An arginine on one helix of the bacterial RNA polymerase sigma-70 factor stood out at the binding site, where it hydrogen-bonded to the CDR3 backbone of a 125-residue starting nanobody.

Target sequence: MGKEEFKRLFDTHFDAIRRYLYYRCSDTELASDVAQDLFTRIWEKQMDIDPLKDKALLYKMASDMIVSKFRRKKIEMNYAGSIVFTNDDSSVSDQVEYEELARKYSSTLVKMPEKQRTAYMMSREESLKYSEIAERLNISVKAVEKRMAGALELLRRELSI

Starting nanobody: QVQLVETGGGLVQTGGSLRLSCKASGRTSRIFAEGWFRQAPGKERDFVAKIEVLAGVTTYADSVKGRFTISRDNASNMVYLLMNNLKPEDTAVYYCAAFDLEAPDHEDPDNVNYWGQGTQVTVSS

Predicted complex (target, then binder):
Amino acid sequence: MGKEEFKRLFDTHFDAIRRYLYYRCSDTELASDVAQDLFTRIWEKQMDIDPLKDKALLYKMASDMIVSKFRRKKIEMNYAGSIVFTNDDSSVSDQVEYEELARKYSSTLVKMPEKQRTAYMMSREESLKYSEIAERLNISVKAVEKRMAGALELLRRELSI
Amino acid sequence: QVQLVETGGGLVQTGGSLRLSCKASGRTSRIFAEGWFRQAPGKERDFVAKIEVLAGVTTYADSVKGRFTISRDNASNMVYLLMNNLKPEDTAVYYCAAFDLEAPDHEDPDNVNYWGQGTQVTVSS
């Protein structure tokens, strides 16, 4: 793999891989470190990776690397701190109601089983179709649907609105 | 039920700007995402932009990126589409759209749960 081809692979996939790792572990520094280590390894080993055809390989390599460093009891998803976009500056009363709903949403994502949270976040934060999630995670579309169904049921139950 | 009402359409010259507004009323707690689609004469409804209600994450069609901005005022249940640097190909009826929690692909008009009536935007050369 040449220098230009590696730069294209990096520019195309680095941030998506880093976000995927964050969805799994809720640790921004760990997700970034693992993503950097992955791409360093690809370069050092001169791996031939097609940025369009080998997405599943990238996600599998990332998954294998994060599993070895995974510390479940310390992992807590800080959704509000990492992805929050403040798109209004409303009155104090309105702000309190919105913050309460947003806090319920974030806490639900934190307690969600990792596989469900990852599929949900890839669908809603990355705007990926179920077939694209299935390809990247190397699972069936039916498995994606099952994970999404579980995520949506938990959200529906916890948000009770 | 949920009702969506668009305002702000009209005639504008190439390079001009418009801001569309969409007011949601009724059982608005069922809305988890909102967006805009547009339909040019003889064409299907095409995705323009969406915003997630709770996360605030925005997504845009490639043809409007950098020119259009979607935003939401949670207190008033208003969604806005600020359209800058308008081009004749932006001429269409613009529809406000809303999605419930279960809607799977927000870029597919078949998955929209609630539609507004539409507002005409015409961009003259």

Residues are numbered sequentially along each chain, not by an antibody scheme. The arginine, target R124, lay near the loop carrying S127 and K129. The site also included a largely hydrophobic helical surface, made up of target Y98, L101 and Y105 together with L152, L155, L159 and the terminal I161.

All structures and binding effects described here were computed, and experiments would be needed to confirm them. Each trial made one replacement in the parent, the best binder design up to that point.

## Trial 1: A103E

In summary, A103E was a predicted setback. In the parent, this CDR3 alanine made a backbone hydrogen bond with target R124. The variant could not be placed reliably on the target, so the cause was uncertain, although a larger, charged side chain may have fitted poorly so close to the surface. Alanine was kept.

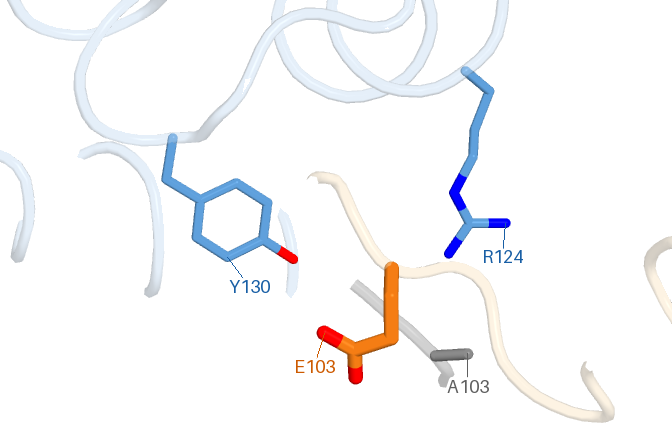
A103E laid onto the parent's pose, with the old side chain in gray, the new one in orange, and target R124 and Y130 in blue. In every panel, a dashed line is a polar contact in that particular model; the text goes by what most predictions agree on, which may be fewer bonds.

## Trial 2: L54I

L54I left this binder's predicted affinity about unchanged. The CDR2 leucine had rested against target L101 and Y105 and made a backbone hydrogen bond with Y98. In a shifted pose, isoleucine kept both packing contacts and added target A102, but lacked the hydrogen bond. The gain and loss may have offset each other, and the replacement was not adopted.

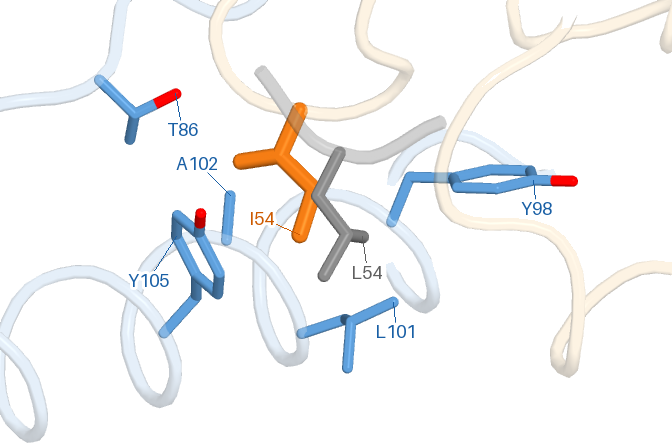
L54I with target Y98, L101, A102 and Y105.

## Trial 3: T59Q

Computed affinity after T59Q stood about level with that of the parent. Threonine and glutamine at this CDR2 position both hydrogen-bonded to target S127, and the longer glutamine also lay against it. The pose moved, bringing binder L54 against target A102, but the added contacts gave no evident advantage. Threonine stayed.

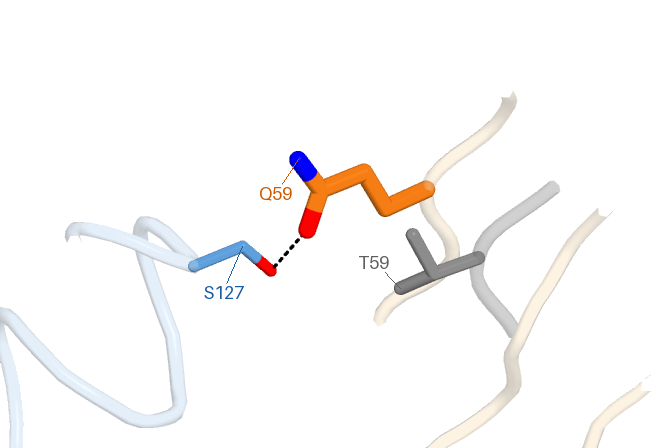
T59Q with target S127.

## Trial 4: E102D

Upon E102D, the complex was predicted to form about as readily as before. The CDR3 glutamate had formed a salt bridge with target R156. Aspartate offers the same charge on a shorter side chain, but the modelled pose was too uncertain to show whether the bridge survived. The parent was retained.

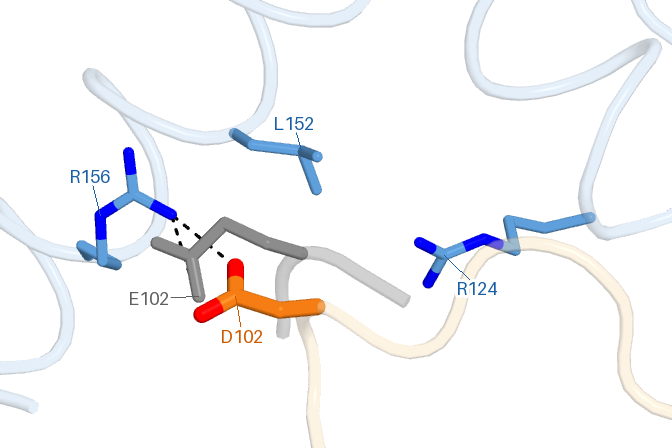
E102D with target R124, L152 and R156.

## Trial 5: L54F

Predicted binding to the target after L54F was greatly improved. Leucine had touched target L101 and Y105, whereas phenylalanine spanned Y98, L101, A102 and Y105, though without the backbone hydrogen bond to Y98. Elsewhere, binder F32, E52 and A55 gained contacts with target Y105, R124 and E125, respectively.

The broad aromatic ring probably covered this tyrosine-flanked patch more fully than leucine or isoleucine, and may have helped seat the neighboring residues. L54F was carried forward.

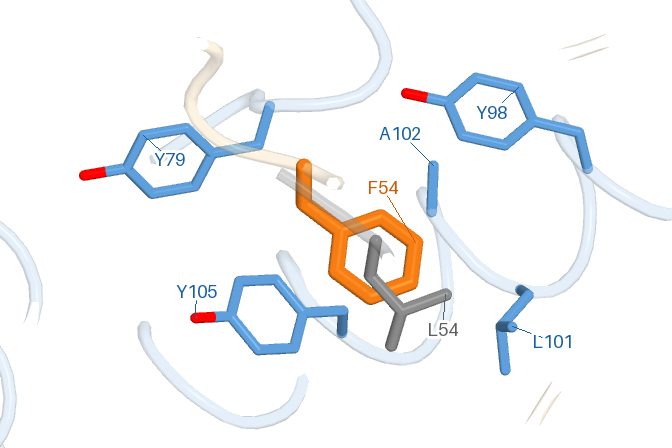
L54F with target Y79, Y98, L101, A102 and Y105.

## Trial 6: F32L

For this binder, F32L severely hindered predicted binding. The CDR1 phenylalanine had nestled against target Y105, L159 and I161, linking two parts of the hydrophobic surface. No dependable pose emerged with leucine. Hydrophobicity alone was apparently insufficient, which suggested a need for the ring's reach or flat shape. The replacement was discarded.

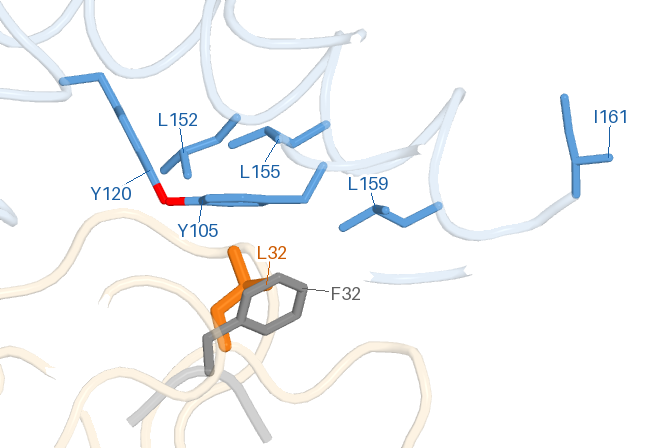
F32L with target Y105, Y120, L155, L159 and I161.

## Trial 7: A55T

In summary, A55T was a predicted improvement. The CDR2 alanine had touched target Y79 and E125. Threonine no longer touched Y79, but stayed against E125 and added a hydrogen bond to it. A hydroxyl is a suitable donor for a carboxylate, which plausibly explained the gain.

Binder D105 also gained contact with target K129, while binder E52 came near the like-charged target E125, a possible cost. A55T joined L54F in the parent.

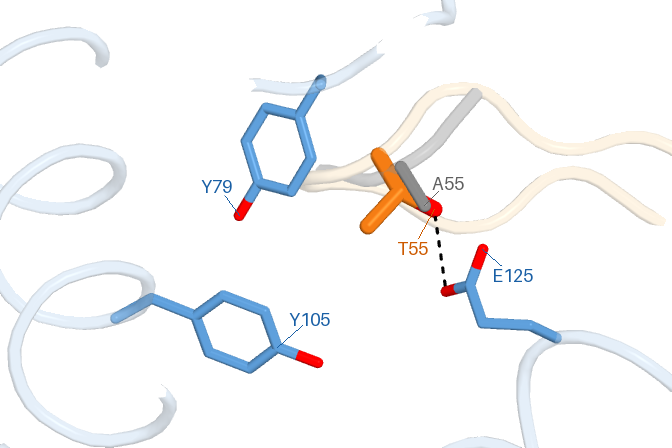
A55T with target Y79, Y105 and E125.

## Trial 8: E102S

E102S sharply lowered this binder's predicted affinity. The salt bridge with target R156 gave way to a hydrogen bond. Binder E52 drew away from target R124 and E125, and binder D105 exchanged its packing against target K129 for a salt bridge, which did not compensate. Loss of charge, serine's short reach or the wider rearrangement could each have contributed. Glutamate was kept.

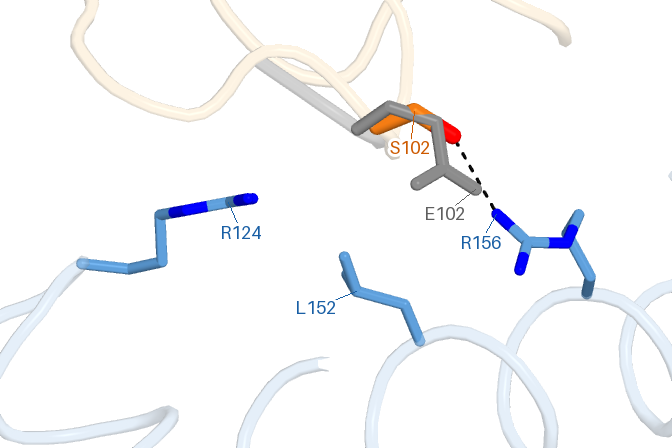
E102S with target R124, L152 and R156.

## Trial 9: D105Y

Computed affinity after D105Y stood above that of the parent. The CDR3 aspartate had contacted only target K129, whereas tyrosine lay along S127, L128 and K129. Binder E107 also gained a hydrogen bond to target S127. Covering this loop with a large ring appeared to be worth more than placing a negative charge near its lysine. D105Y was carried forward with L54F and A55T.

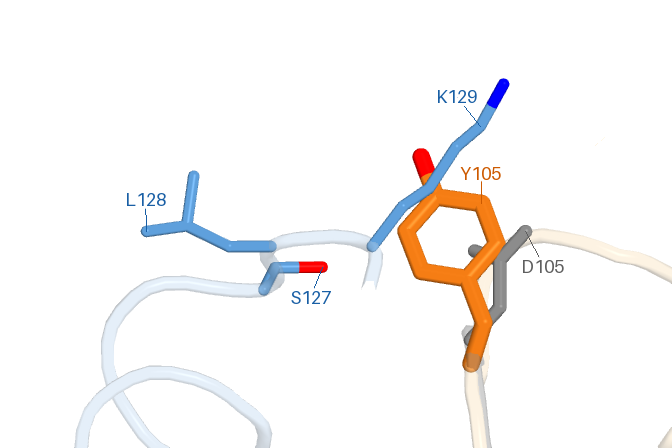
D105Y with target S127, L128 and K129.

## Trial 10: H106L

Upon H106L, the complex was predicted to form less readily. The CDR3 histidine had only grazed target R124, while leucine pressed against it. The arginine gained a salt bridge with binder E52 and a backbone hydrogen bond with binder D100, but lost its bond to the backbone of binder A103. The original arrangement around R124 may have mattered more than the added contacts. Histidine stayed.

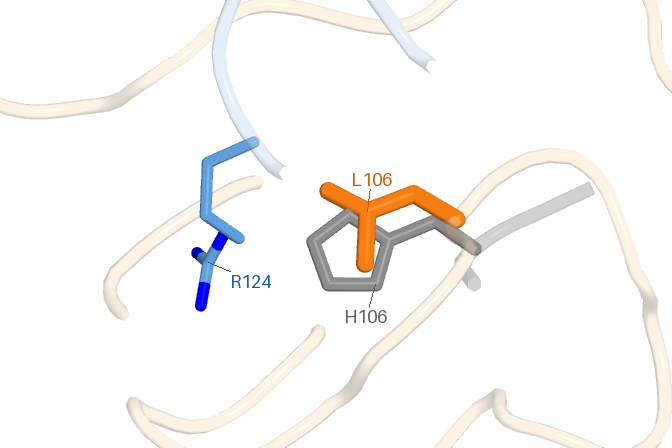
H106L with target R124.

## Trial 11: F54K

Predicted binding to the target after F54K was greatly reduced. Phenylalanine had covered target Y98, L101, A102 and Y105, and the lysine variant had no trustworthy placement. The likely penalties were the loss of ring packing and the cost of holding a charge against a mostly nonpolar patch. The parent was unchanged.

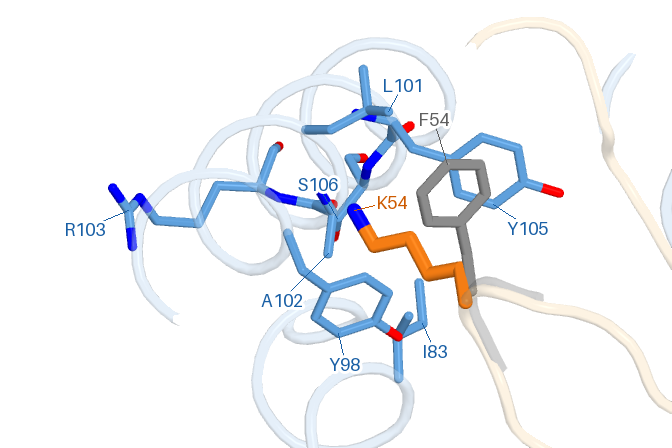
F54K laid onto the parent's pose, with target Y98, L101, A102 and Y105.

## Trial 12: E102N

For this binder, E102N was roughly neutral in predicted binding. Asparagine replaced the salt bridge to target R156 with a hydrogen bond, as serine had, but without the penalty. A negative charge therefore seemed dispensable, and a polar group larger than serine's may have sufficed. The contacts did not settle this, and the two variants had different parents. Glutamate was retained.

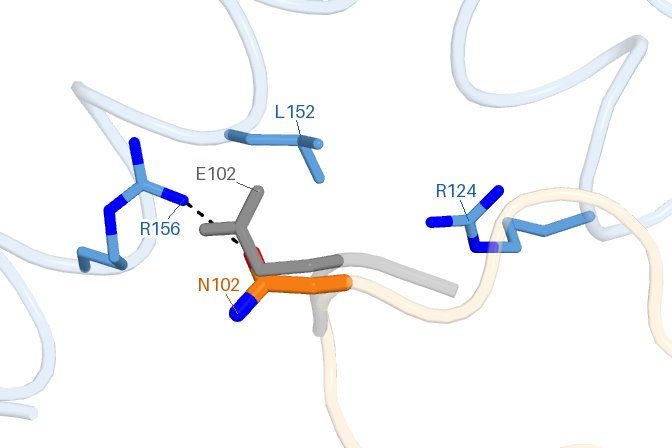
E102N with target R124, L152 and R156.

## Trial 13: Y105G

In summary, Y105G in the binder was a predicted setback. Removing the ring eliminated its packing along target S127, L128 and K129, and glycine instead made a backbone hydrogen bond with target S123. Binder K50 switched its hydrogen bond from the target R124 backbone to S127, which binder T59 no longer leaned against.

New bonds from binder E52 and D100 to target R124 did not make up the difference, consistent with a benefit from covering the loop. Tyrosine was kept.

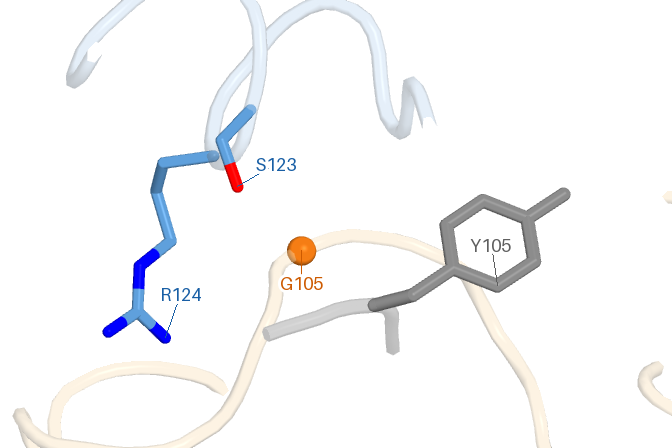
Y105G with target S123 and R124, with the parent laid onto the variant's pose.

## Trial 14: F32S

F32S lowered this binder's predicted affinity. Where phenylalanine had met target Y105, L159 and I161, serine made no lasting contact, and the binder shifted. A small polar side chain was presumably unable to fill this hydrophobic space. The contacts did not explain why the loss was milder than with leucine, which was tried in an earlier parent. Phenylalanine stayed.

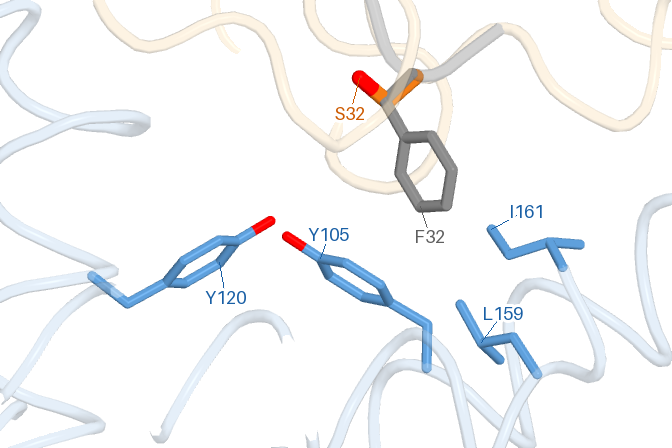
F32S with target Y105, Y120, L159 and I161.

## Trial 15: F54N

Computed affinity after F54N stood far below that of the parent. The replacement removed the ring that had lain across target Y98, L101, A102 and Y105, and the resulting pose was unreliable. Because neutral asparagine fared poorly as lysine had, lost hydrophobic packing was a likelier common cause than charge. The replacement was discarded.

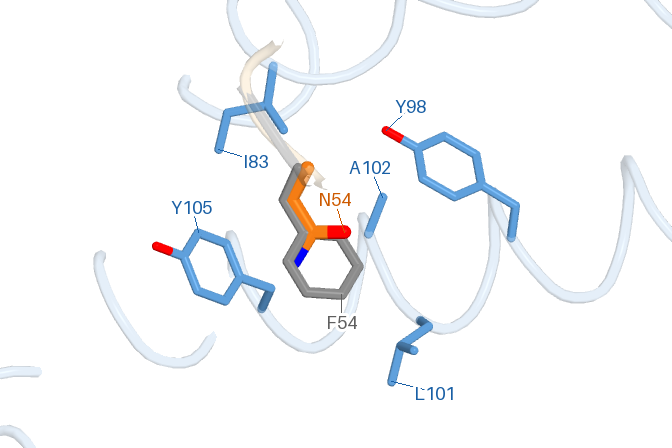
F54N laid onto the parent's pose, with target I83, Y98, L101, A102 and Y105.

## Trial 16: S29H

Upon S29H, the complex was expected to form about as readily as before. The CDR1 serine had only brushed target L101, and histidine made similarly faint contact with target L101 and I161. This position probably lay at the rim of the interface, where extra bulk was tolerated but added little. Serine was kept.

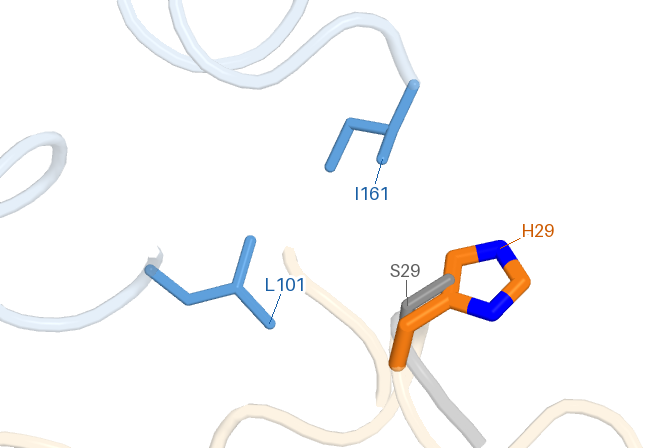
S29H with target L101 and I161.

## Trial 17: L101T

Predicted binding to the target after the binder replacement L101T was greatly reduced. This CDR3 leucine had sat among target Y120, L152, L155, R156 and I161, with its backbone hydrogen-bonded to R124. The variant could not be positioned with confidence. Threonine is shorter, more polar and branched closer to the backbone, so it probably filled the pocket poorly. Leucine was retained.

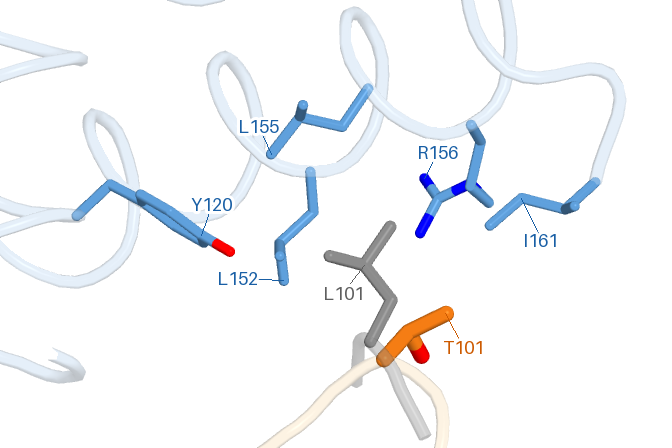
L101T laid onto the parent's pose, with target Y120, L152, L155, R156 and I161.

## The final design and the target's preferences

The best design carried L54F, A55T and D105Y, and was predicted to bind far better than the starting nanobody.

Final sequence: QVQLVETGGGLVQTGGSLRLSCKASGRTSRIFAEGWFRQAPGKERDFVAKIEVFTGVTTYADSVKGRFTISRDNASNMVYLLMNNLKPEDTAVYYCAAFDLEAPYHEDPDNVNYWGQGTQVTVSS

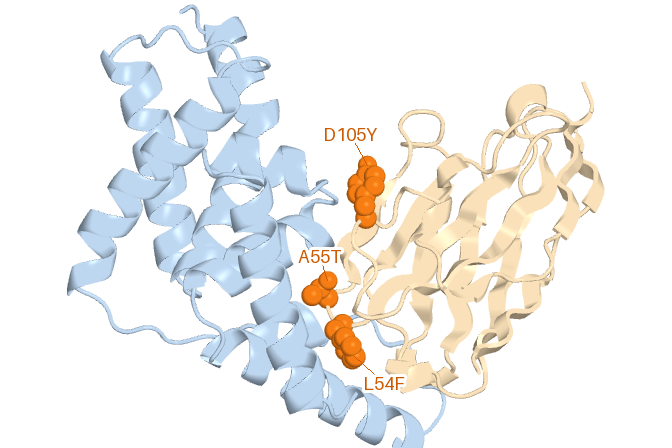
The final complex, with the target in pale blue, the binder in pale orange, and the side chains from L54F, A55T and D105Y as orange spheres.

The predictions favored three hydrophobic anchors on the binder. F54 covered target Y98, L101, A102 and Y105, and gave the largest gain. Binder F32 lay against target Y105, L159 and I161, while binder L101 occupied the pocket beside target Y120, L152 and L155. Phenylalanine outperformed leucine at the first two positions, suggesting that aromatic shape mattered as well as hydrophobicity.

Around these anchors, the predictions favored a small hydrogen-bond donor at binder position 55, facing target E125, and a tyrosine at binder position 105, along the target loop from S127 to K129. Binder position 102, opposite target R156, accepted glutamate, aspartate or asparagine. Near target R124, they favored keeping binder A103 and H106 and preserving the CDR3 backbone hydrogen bonds. The replacements tried at binder positions 29 and 59 made little difference.

The binder changes to avoid, according to the predictions, were smaller, polar or charged side chains at the anchors, serine at 102, glycine at 105, and either glutamate at 103 or leucine at 106 beside target R124.